The target is a DUF35 domain-containing protein from a Leptospiraceae bacterium.

Target sequence: MKETVKTLEGTIEMDYKWAPGSTVGRFLTHLRDLNEVIAVRCPKTSRVYLPPQSWSPYGQIKMDRFQVLNGKIRLKAGSIVYKAPWNIPEGVNVPYMYAAIQFSGADTELLHIVCEKEEILKNLKPGDELEIVWKKEKTGTIRDIEYFTPVSKEKL

Starting minibinder sequence: GIQVRIPVPITLDEVEIRVRIESDSLEAARRVARPIERLIRQADWQVLFALSLFPEELPIRSQ

A model of the two together, with the target as the first chain:
């Protein structure tokens, strides 16, 4: 019974659910099925948004000019995460880098993770080239890009 | 104190934002819930996908 007031928690739970829509669906499907990252161009500003969005920040402008981003991928900024367990993505060990990742052709960055040996992560600089490690068993989520990793400097 | 968790599972079938606010009092929890609802309604996909990588606690203002 609720007469024992001390046992009542001040807890609020709010749950929001919706379908992702065709734009996000296309983004995730290209990751899952094609190992491709797509973005969308605003027809008014020519800015290219990654992840793609249905509507331009300019308001009532629908964005439907999709393009595959095939160019180089570079670190824009990152921070190394040293401590668990609260900030560990599934299947990843500390340390790892949480990063803003710049795809050639996009005017926004994708926020994701960079994984590699700690010594290499500590020496990464903005502008260093990255490559995608694709998840082997796809799930239709952003983790179909399992993580990013630096490209070997001998090959640059 | 106040604890806030916001898991954001995103799949081809569903986007879900689960907000859980635990506080000493329901009034304090409600004061935190309102600005969180506004942020959720205005969050773009860059933010939503970033949150979907892992759960994080939001900063908590004391009253």
């Amino acid at each position: 019974m609720k007469e024992t007031v001390k046992t009542l928690e001040g807890t609020i739970e709010m749950d929001y659910k919706w379908a992702p829509g065709s734009t996000v669906g296309r983004f995730l499907t290209h990751l899952r099925d094609l190992n491709e990252v797509i973005a969308v161009r605003c027809p008014k500003t020519s800015r290219v948004y990654l992840p793609p969005q249905s509507w331009s920040p300019y308001g009532q402008i629908k964005m439907d000019r999709f393009q595959v981003l095939n160019g180089k991928i570079r670190l824009k900024a990152g921070s190394i995460v040293y401590k668990a367990p609260w900030n560990i993505p599934e299947g990843v060990n500390v340390p790892y880098m949480y990063a803003a990742i710049q795809f050639s052709g996009a005017d926004t960055e994708l926020l994701h993770i960079v994984c590699e040996k700690e010594e290499i992560l500590k020496n990464l600089k903005p502008g260093d080239e990255l490559e995608i490690v694709w998840k082997k068993e796809k799930t239709g989520t952003i983790r179909d890009i399992e993580y990013f990793t630096p490209v070997s400097k001998e090959k640059l | 104190g106040i604890q806030v968790r916001i898991p954001v599972p995103i799949t081809l079938d569903e986007v879900e934002i689960r907000v859980r606010i635990e506080s000493d009092s329901l009034e304090a929890a409600r004061r935190v819930a309102r600005p969180i609802e506004r942020l959720i309604r205005q969050a773009d996909w860059q933010v939503l996908f970033a949150l979907s990588l892992f759960p994080e606690e939001l900063p908590i203002r004391s009253q």

All structures and binding changes here are computed predictions, not laboratory measurements.

Q: Is the binder edit pair Ile10Val + Phe49Tyr harmful or helpful to the complex?

A: Harmful, by prediction, so the start remains the running best. Phe49, on the binder's second helix, nestles among target Val24, Phe27, Leu28, Pro51 and Ile142. Tyrosine loses Val24 and Leu28, perhaps because its hydroxyl suits this greasy patch poorly. Binder position 10 only grazes the target, but may contribute.

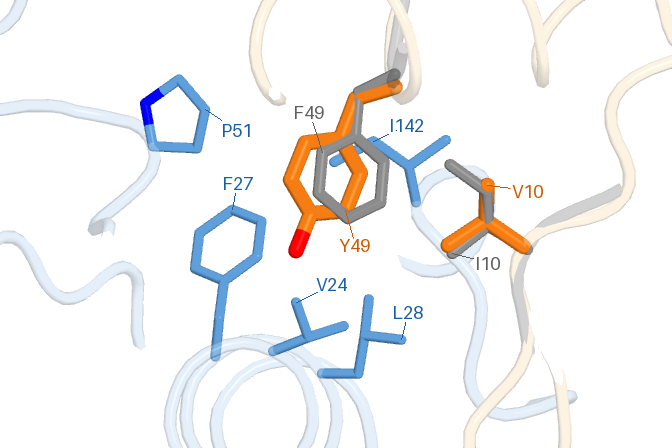
Phe49Tyr + Ile10Val, with old side chains gray, new ones orange, and target Val24, Phe27, Leu28, Pro51 and Ile142 blue. Throughout, dashed lines are the polar contacts of just the one model drawn; a bond that most other predictions lack is treated as absent in the text.

Q: With Ile17Val + Ile40Val, is binding impaired?

A: No, predicted binding is enhanced, and this candidate becomes the running best. Position 17, on the binder's third strand, keeps its backbone hydrogen bond to target Tyr16 and still leans on Tyr16 and Trp18. Position 40, on its first helix, still meets Tyr16. Smaller side chains may fit these rings more comfortably.

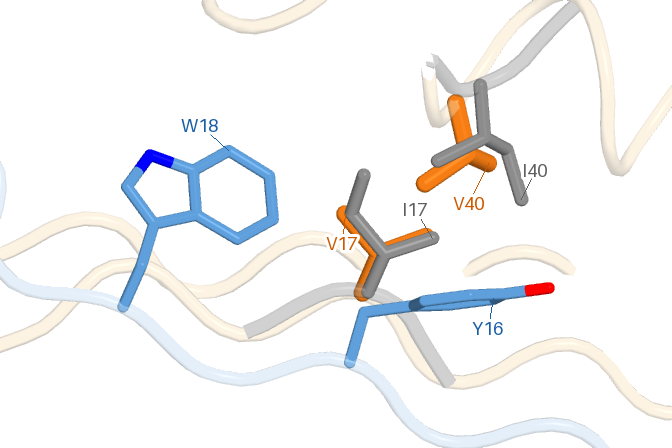
Ile17Val + Ile40Val beside target Tyr16 and Trp18.

Q: Would Leu12Pro + Ser23Gly hurt the binder's grip?

A: No, modelled binding holds steady, and neither loop edit is kept. Proline retains target Leu28 and trades Gly25 and Arg32 for Thr29 and Gly140. Glycine preserves the backbone bond to target Gly10.

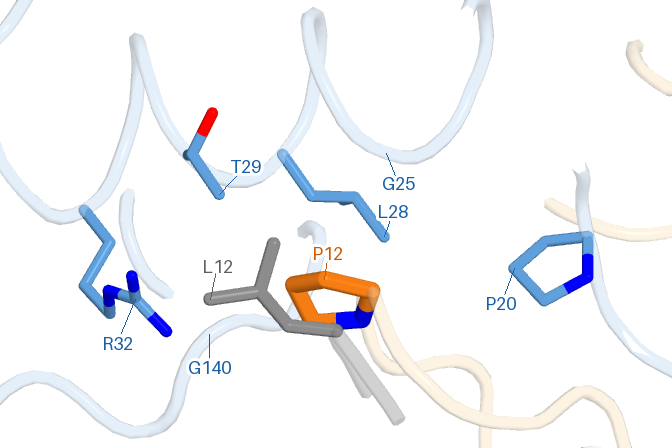
Leu12Pro among target Gly25, Leu28, Thr29, Arg32 and Gly140.

Q: If we introduce Glu14His + Glu16Lys, what happens to binding?

A: Predicted binding stays put, as does the running best. Both strand positions still touch target Lys17, even with a like charge now beside it, so charge here seems to matter little.

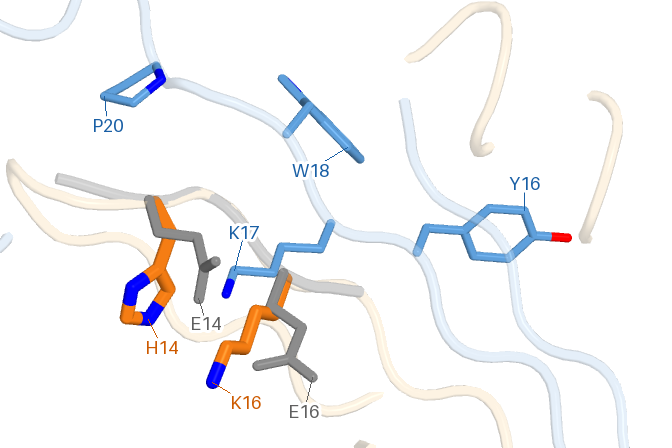
Glu14His + Glu16Lys around target Lys17.

Q: Is Pro9Arg + Ser23Gly harmful or helpful?

A: Helpful in the prediction, and both edits carry forward. Binder position 9, on the second strand, has no steady target contact either way, and position 23 keeps its backbone bond to target Gly10. Binder Arg20 gains a salt bridge to target Asp15, so the benefit may be indirect.

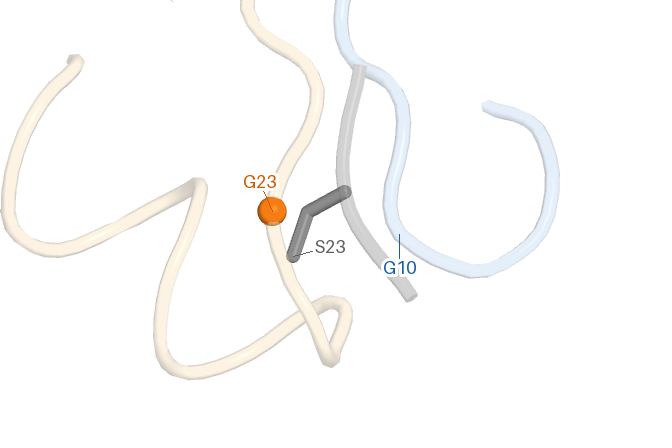
Ser23Gly beside target Gly10.

Q: With Asp24Glu + Ser52Glu, is binding impaired?

A: No, it is predicted to be preserved, and the running best stands. Binder loop position 24 makes no lasting target contact, while helix position 52 brushes target Ile142 and now Thr141 too.

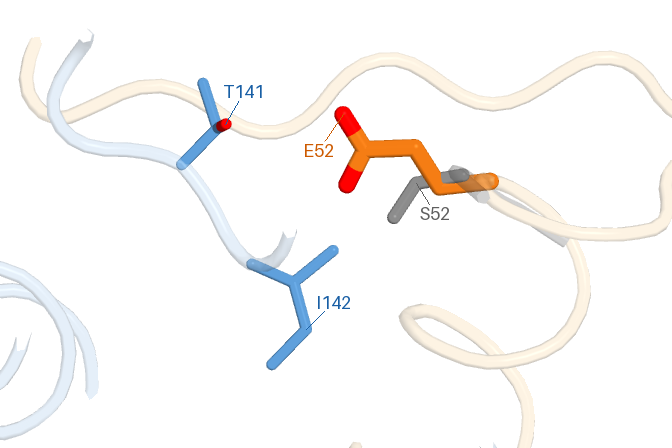
Ser52Glu near target Thr141 and Ile142.

Q: Would Ser25Arg + Ala29Val loosen the binder's hold?

A: No, binding is expected to hold steady, and the candidate is set aside. Binder loop position 25 loses only a glancing touch on target Gly10. On the first helix, valine rests against target Ile12 as alanine does.

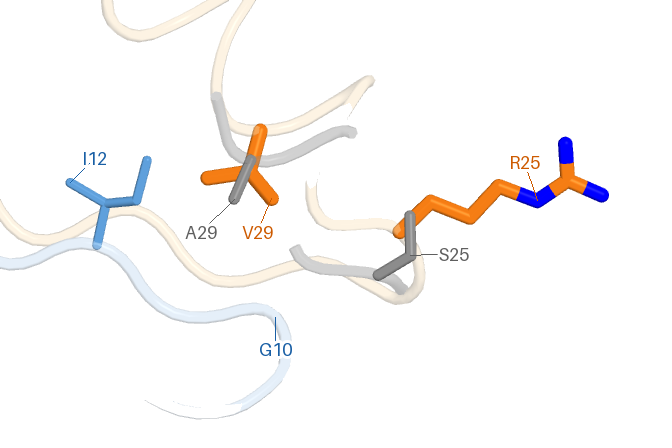
Ser25Arg + Ala29Val with target Gly10 and Ile12.

Q: Suppose we make Ile10Gln + Gly23Ser: what happens to binding?

A: Computed binding decreases, so both edits are dropped. Where isoleucine only skims the target, glutamine hydrogen-bonds to its Gly140 backbone and touches Thr141. Serine keeps the bond to target Gly10. However, binder Trp45 loses target Trp18 and binder Phe49 loses target Val24, which may outweigh the new bond.

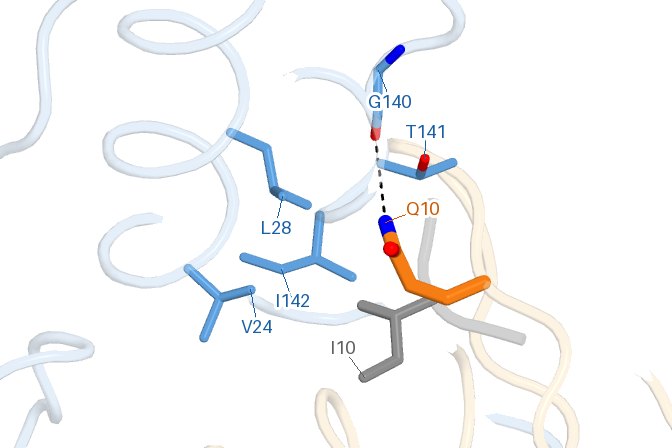
Ile10Gln near target Val24, Leu28, Gly140 and Thr141.

Q: Does Val17Leu + Val32Ile harm or help the complex?

A: It harms the modelled complex and is discarded. Leucine keeps valine's contacts with target Tyr16 and Trp18, and binder helix position 32 has no steady target partner either way. Binder Val40 loses target Trp18, and binder Arg20 its bridge to target Asp15, so leucine's shape may disturb its neighbours.

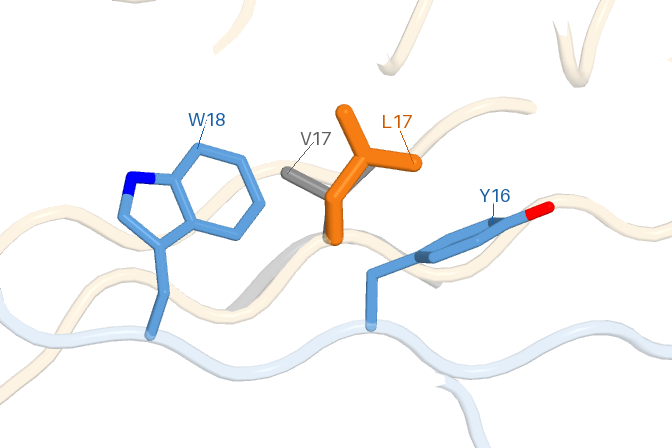
Val17Leu against target Tyr16 and Trp18.

Q: With Leu26Glu + Ala50Glu, is binding impaired?

A: No, predicted binding is preserved, and the running best is unchanged. On the binder's first helix, position 26 gives up target Thr7 and Ile12. On its second, Glu50 keeps target Leu111 and adds a hydrogen bond to Tyr98. Loss and gain may cancel.

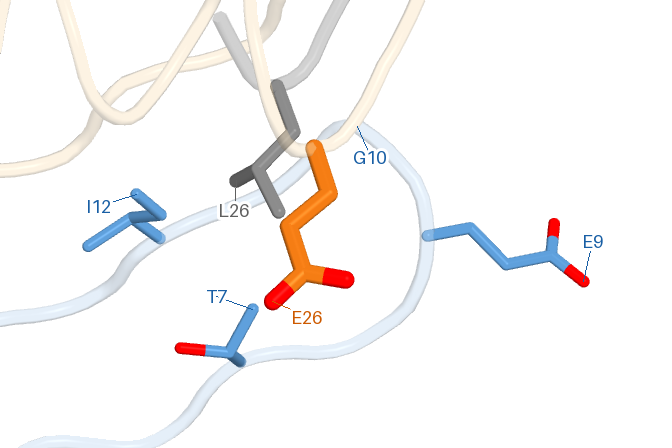
Leu26Glu near target Thr7, Glu9, Gly10 and Ile12.

Q: Would Glu37Leu + Gln46Ser hurt the binder's grip?

A: Yes, the predicted grip weakens, and neither helix edit stays. Leucine replaces a like-charge approach to target Glu3 with packing against Met14 and Tyr16, which looks attractive. But serine, shorter than glutamine, loses the hydrogen bond to target Glu109's backbone and most of the contact with Leu111, plausibly the greater cost.

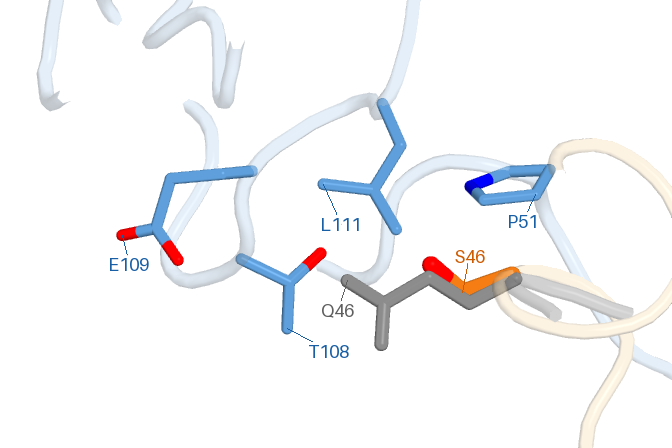
Gln46Ser near target Pro51, Glu109 and Leu111.

Q: If we introduce Arg18His + Ile36Phe, how does binding respond?

A: It is predicted to decrease, so the running best stands. On the binder strand, histidine hydrogen-bonds to target Asp15, which arginine only grazes, but binder Arg20 loses its salt bridge there, suggesting competition. On the first helix, phenylalanine loses isoleucine's faint touch on target Met14.

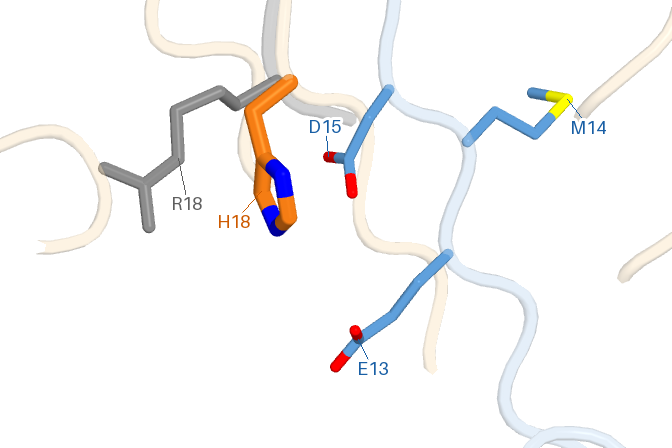
Arg18His beside target Glu13, Met14 and Asp15.

Q: Is Arg20Asn + Val40Tyr harmful or helpful?

A: Harmful, as modelled, and the candidate is dropped. Short, neutral asparagine forfeits arginine's salt bridges to target Glu13 and Asp15. Tyrosine keeps valine's contacts with target Tyr16 and Trp18, but binder Val17 stops packing against Tyr16. Lost charge pairing, crowding or both could be responsible.

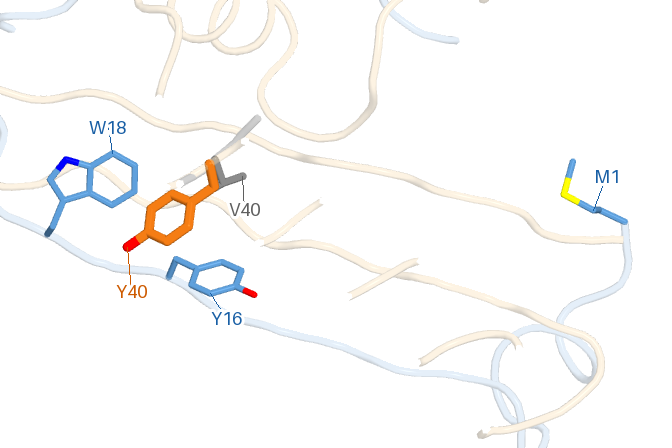
Val40Tyr with target Met1, Tyr16 and Trp18.

Q: With Leu12Pro + Val17Ile, does binding suffer?

A: No, computed binding is preserved, though neither edit is adopted. Proline keeps target Leu28 and swaps Gly25 for Thr29 and Gly140. Isoleucine retains target Tyr16 and Trp18; like valine, it branches near the backbone, a shape that generally suits strands.

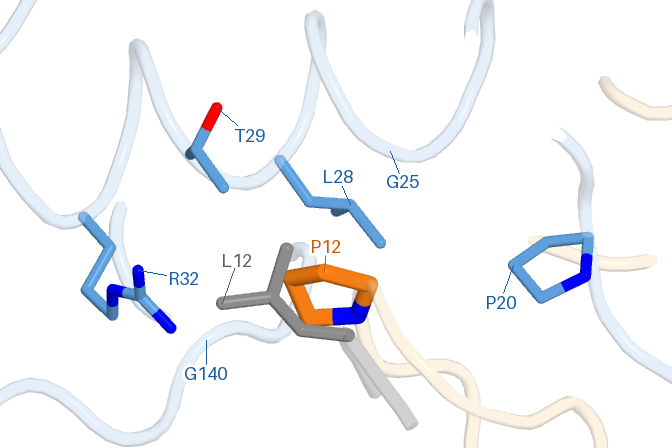
Leu12Pro with target Gly25, Leu28, Thr29 and Gly140.

Q: Would Val15Tyr + Trp45Phe weaken the binder's hold?

A: Yes, predicted binding weakens greatly, and the running best stays. Tyrosine preserves valine's strand contacts with target Trp18 and Pro20. On the second helix, phenylalanine keeps target Val24 but leaves Trp18 for Pro51 and Gln53. Binder Leu48 also loses Trp18, and binder Phe49 loses Val24, suggesting a loosened hydrophobic cluster, though neither edit is tested alone.

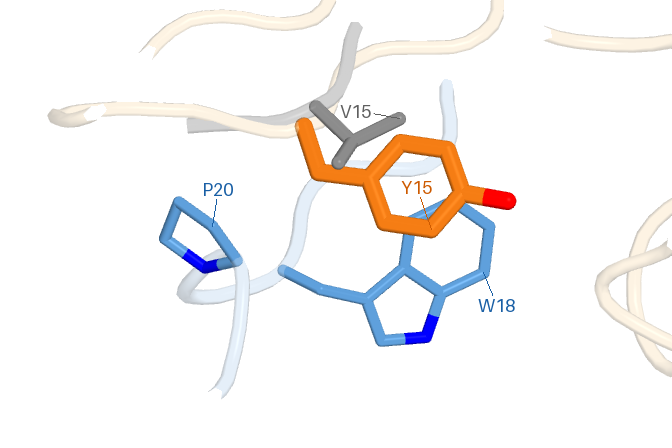
Val15Tyr against target Trp18 and Pro20.

Q: Suppose we make Ile21Thr + Glu56Lys: what happens to binding?

A: Modelled binding decreases, and the edits are left behind. Threonine keeps the strand's backbone bond to target Ile12, and binder loop position 56 loses only a light touch on target Asn87. These local contacts do not explain the result, though binder Arg20 again loses its bridge to target Asp15.

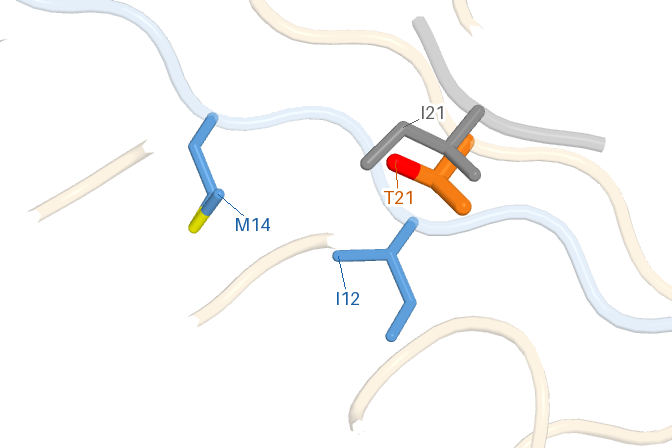
Ile21Thr beside target Ile12 and Met14.

Q: Is Val15Thr + Trp45Ala harmful or helpful to the complex?

A: Very harmful, by prediction, and neither edit is kept. Binder position 15 loses its backbone bond to target Trp18 and only skims Trp18 and Pro20. Alanine loses tryptophan's contact with target Trp18 and scarcely reaches Val24. The binder shifts, and its Val17 loses the backbone bond to target Tyr16, suggesting that the edited pair helps anchor the pose.

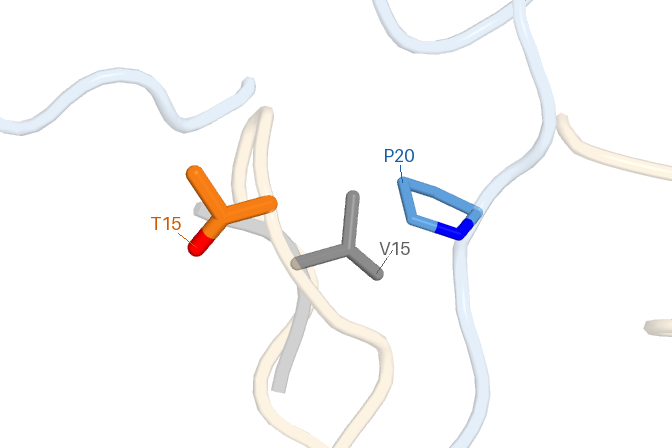
Val15Thr near target Pro20, with the old binder laid onto the new pose.

The best design overall carries Pro9Arg + Ile17Val + Ser23Gly + Ile40Val. It is predicted to bind better than the start, with a confidently modelled interface.

Final sequence: GIQVRIPVRITLDEVEVRVRIEGDSLEAARRVARPIERLVRQADWQVLFALSLFPEELPIRSQ

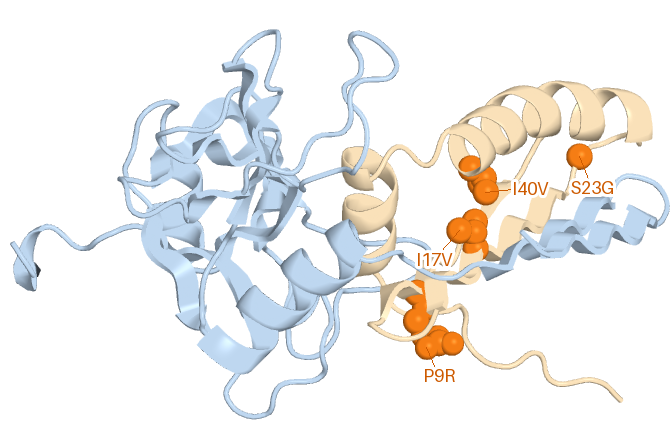
The final complex, with the target pale blue, the binder pale orange and side chains that differ from the start as orange spheres.

The predictions favor a binder that pairs its backbone with the target's, joining binder positions 15, 17, 19, 21 and 23 to target Trp18, Tyr16, Met14, Ile12 and Gly10. Around target Tyr16 and Trp18, they favor compact valines at binder positions 15, 17 and 40, with isoleucine tolerated at 17, and a large tryptophan at 45. They also favor binder Phe49 in the hydrophobic patch around target Phe27, binder Gln46 reaching the target Glu109 backbone, and a positive binder Arg20 bridging target Glu13 and Asp15.

Because the edits come in pairs, these preferences are inferences. The changes to avoid appear to be shrinking binder positions 20, 45 or 46, adding a hydroxyl at 15 or 49, and placing leucine at 17 or tyrosine at 40. A new hydrogen bond is no assurance of better predicted binding when existing packing or a salt bridge is lost along with it.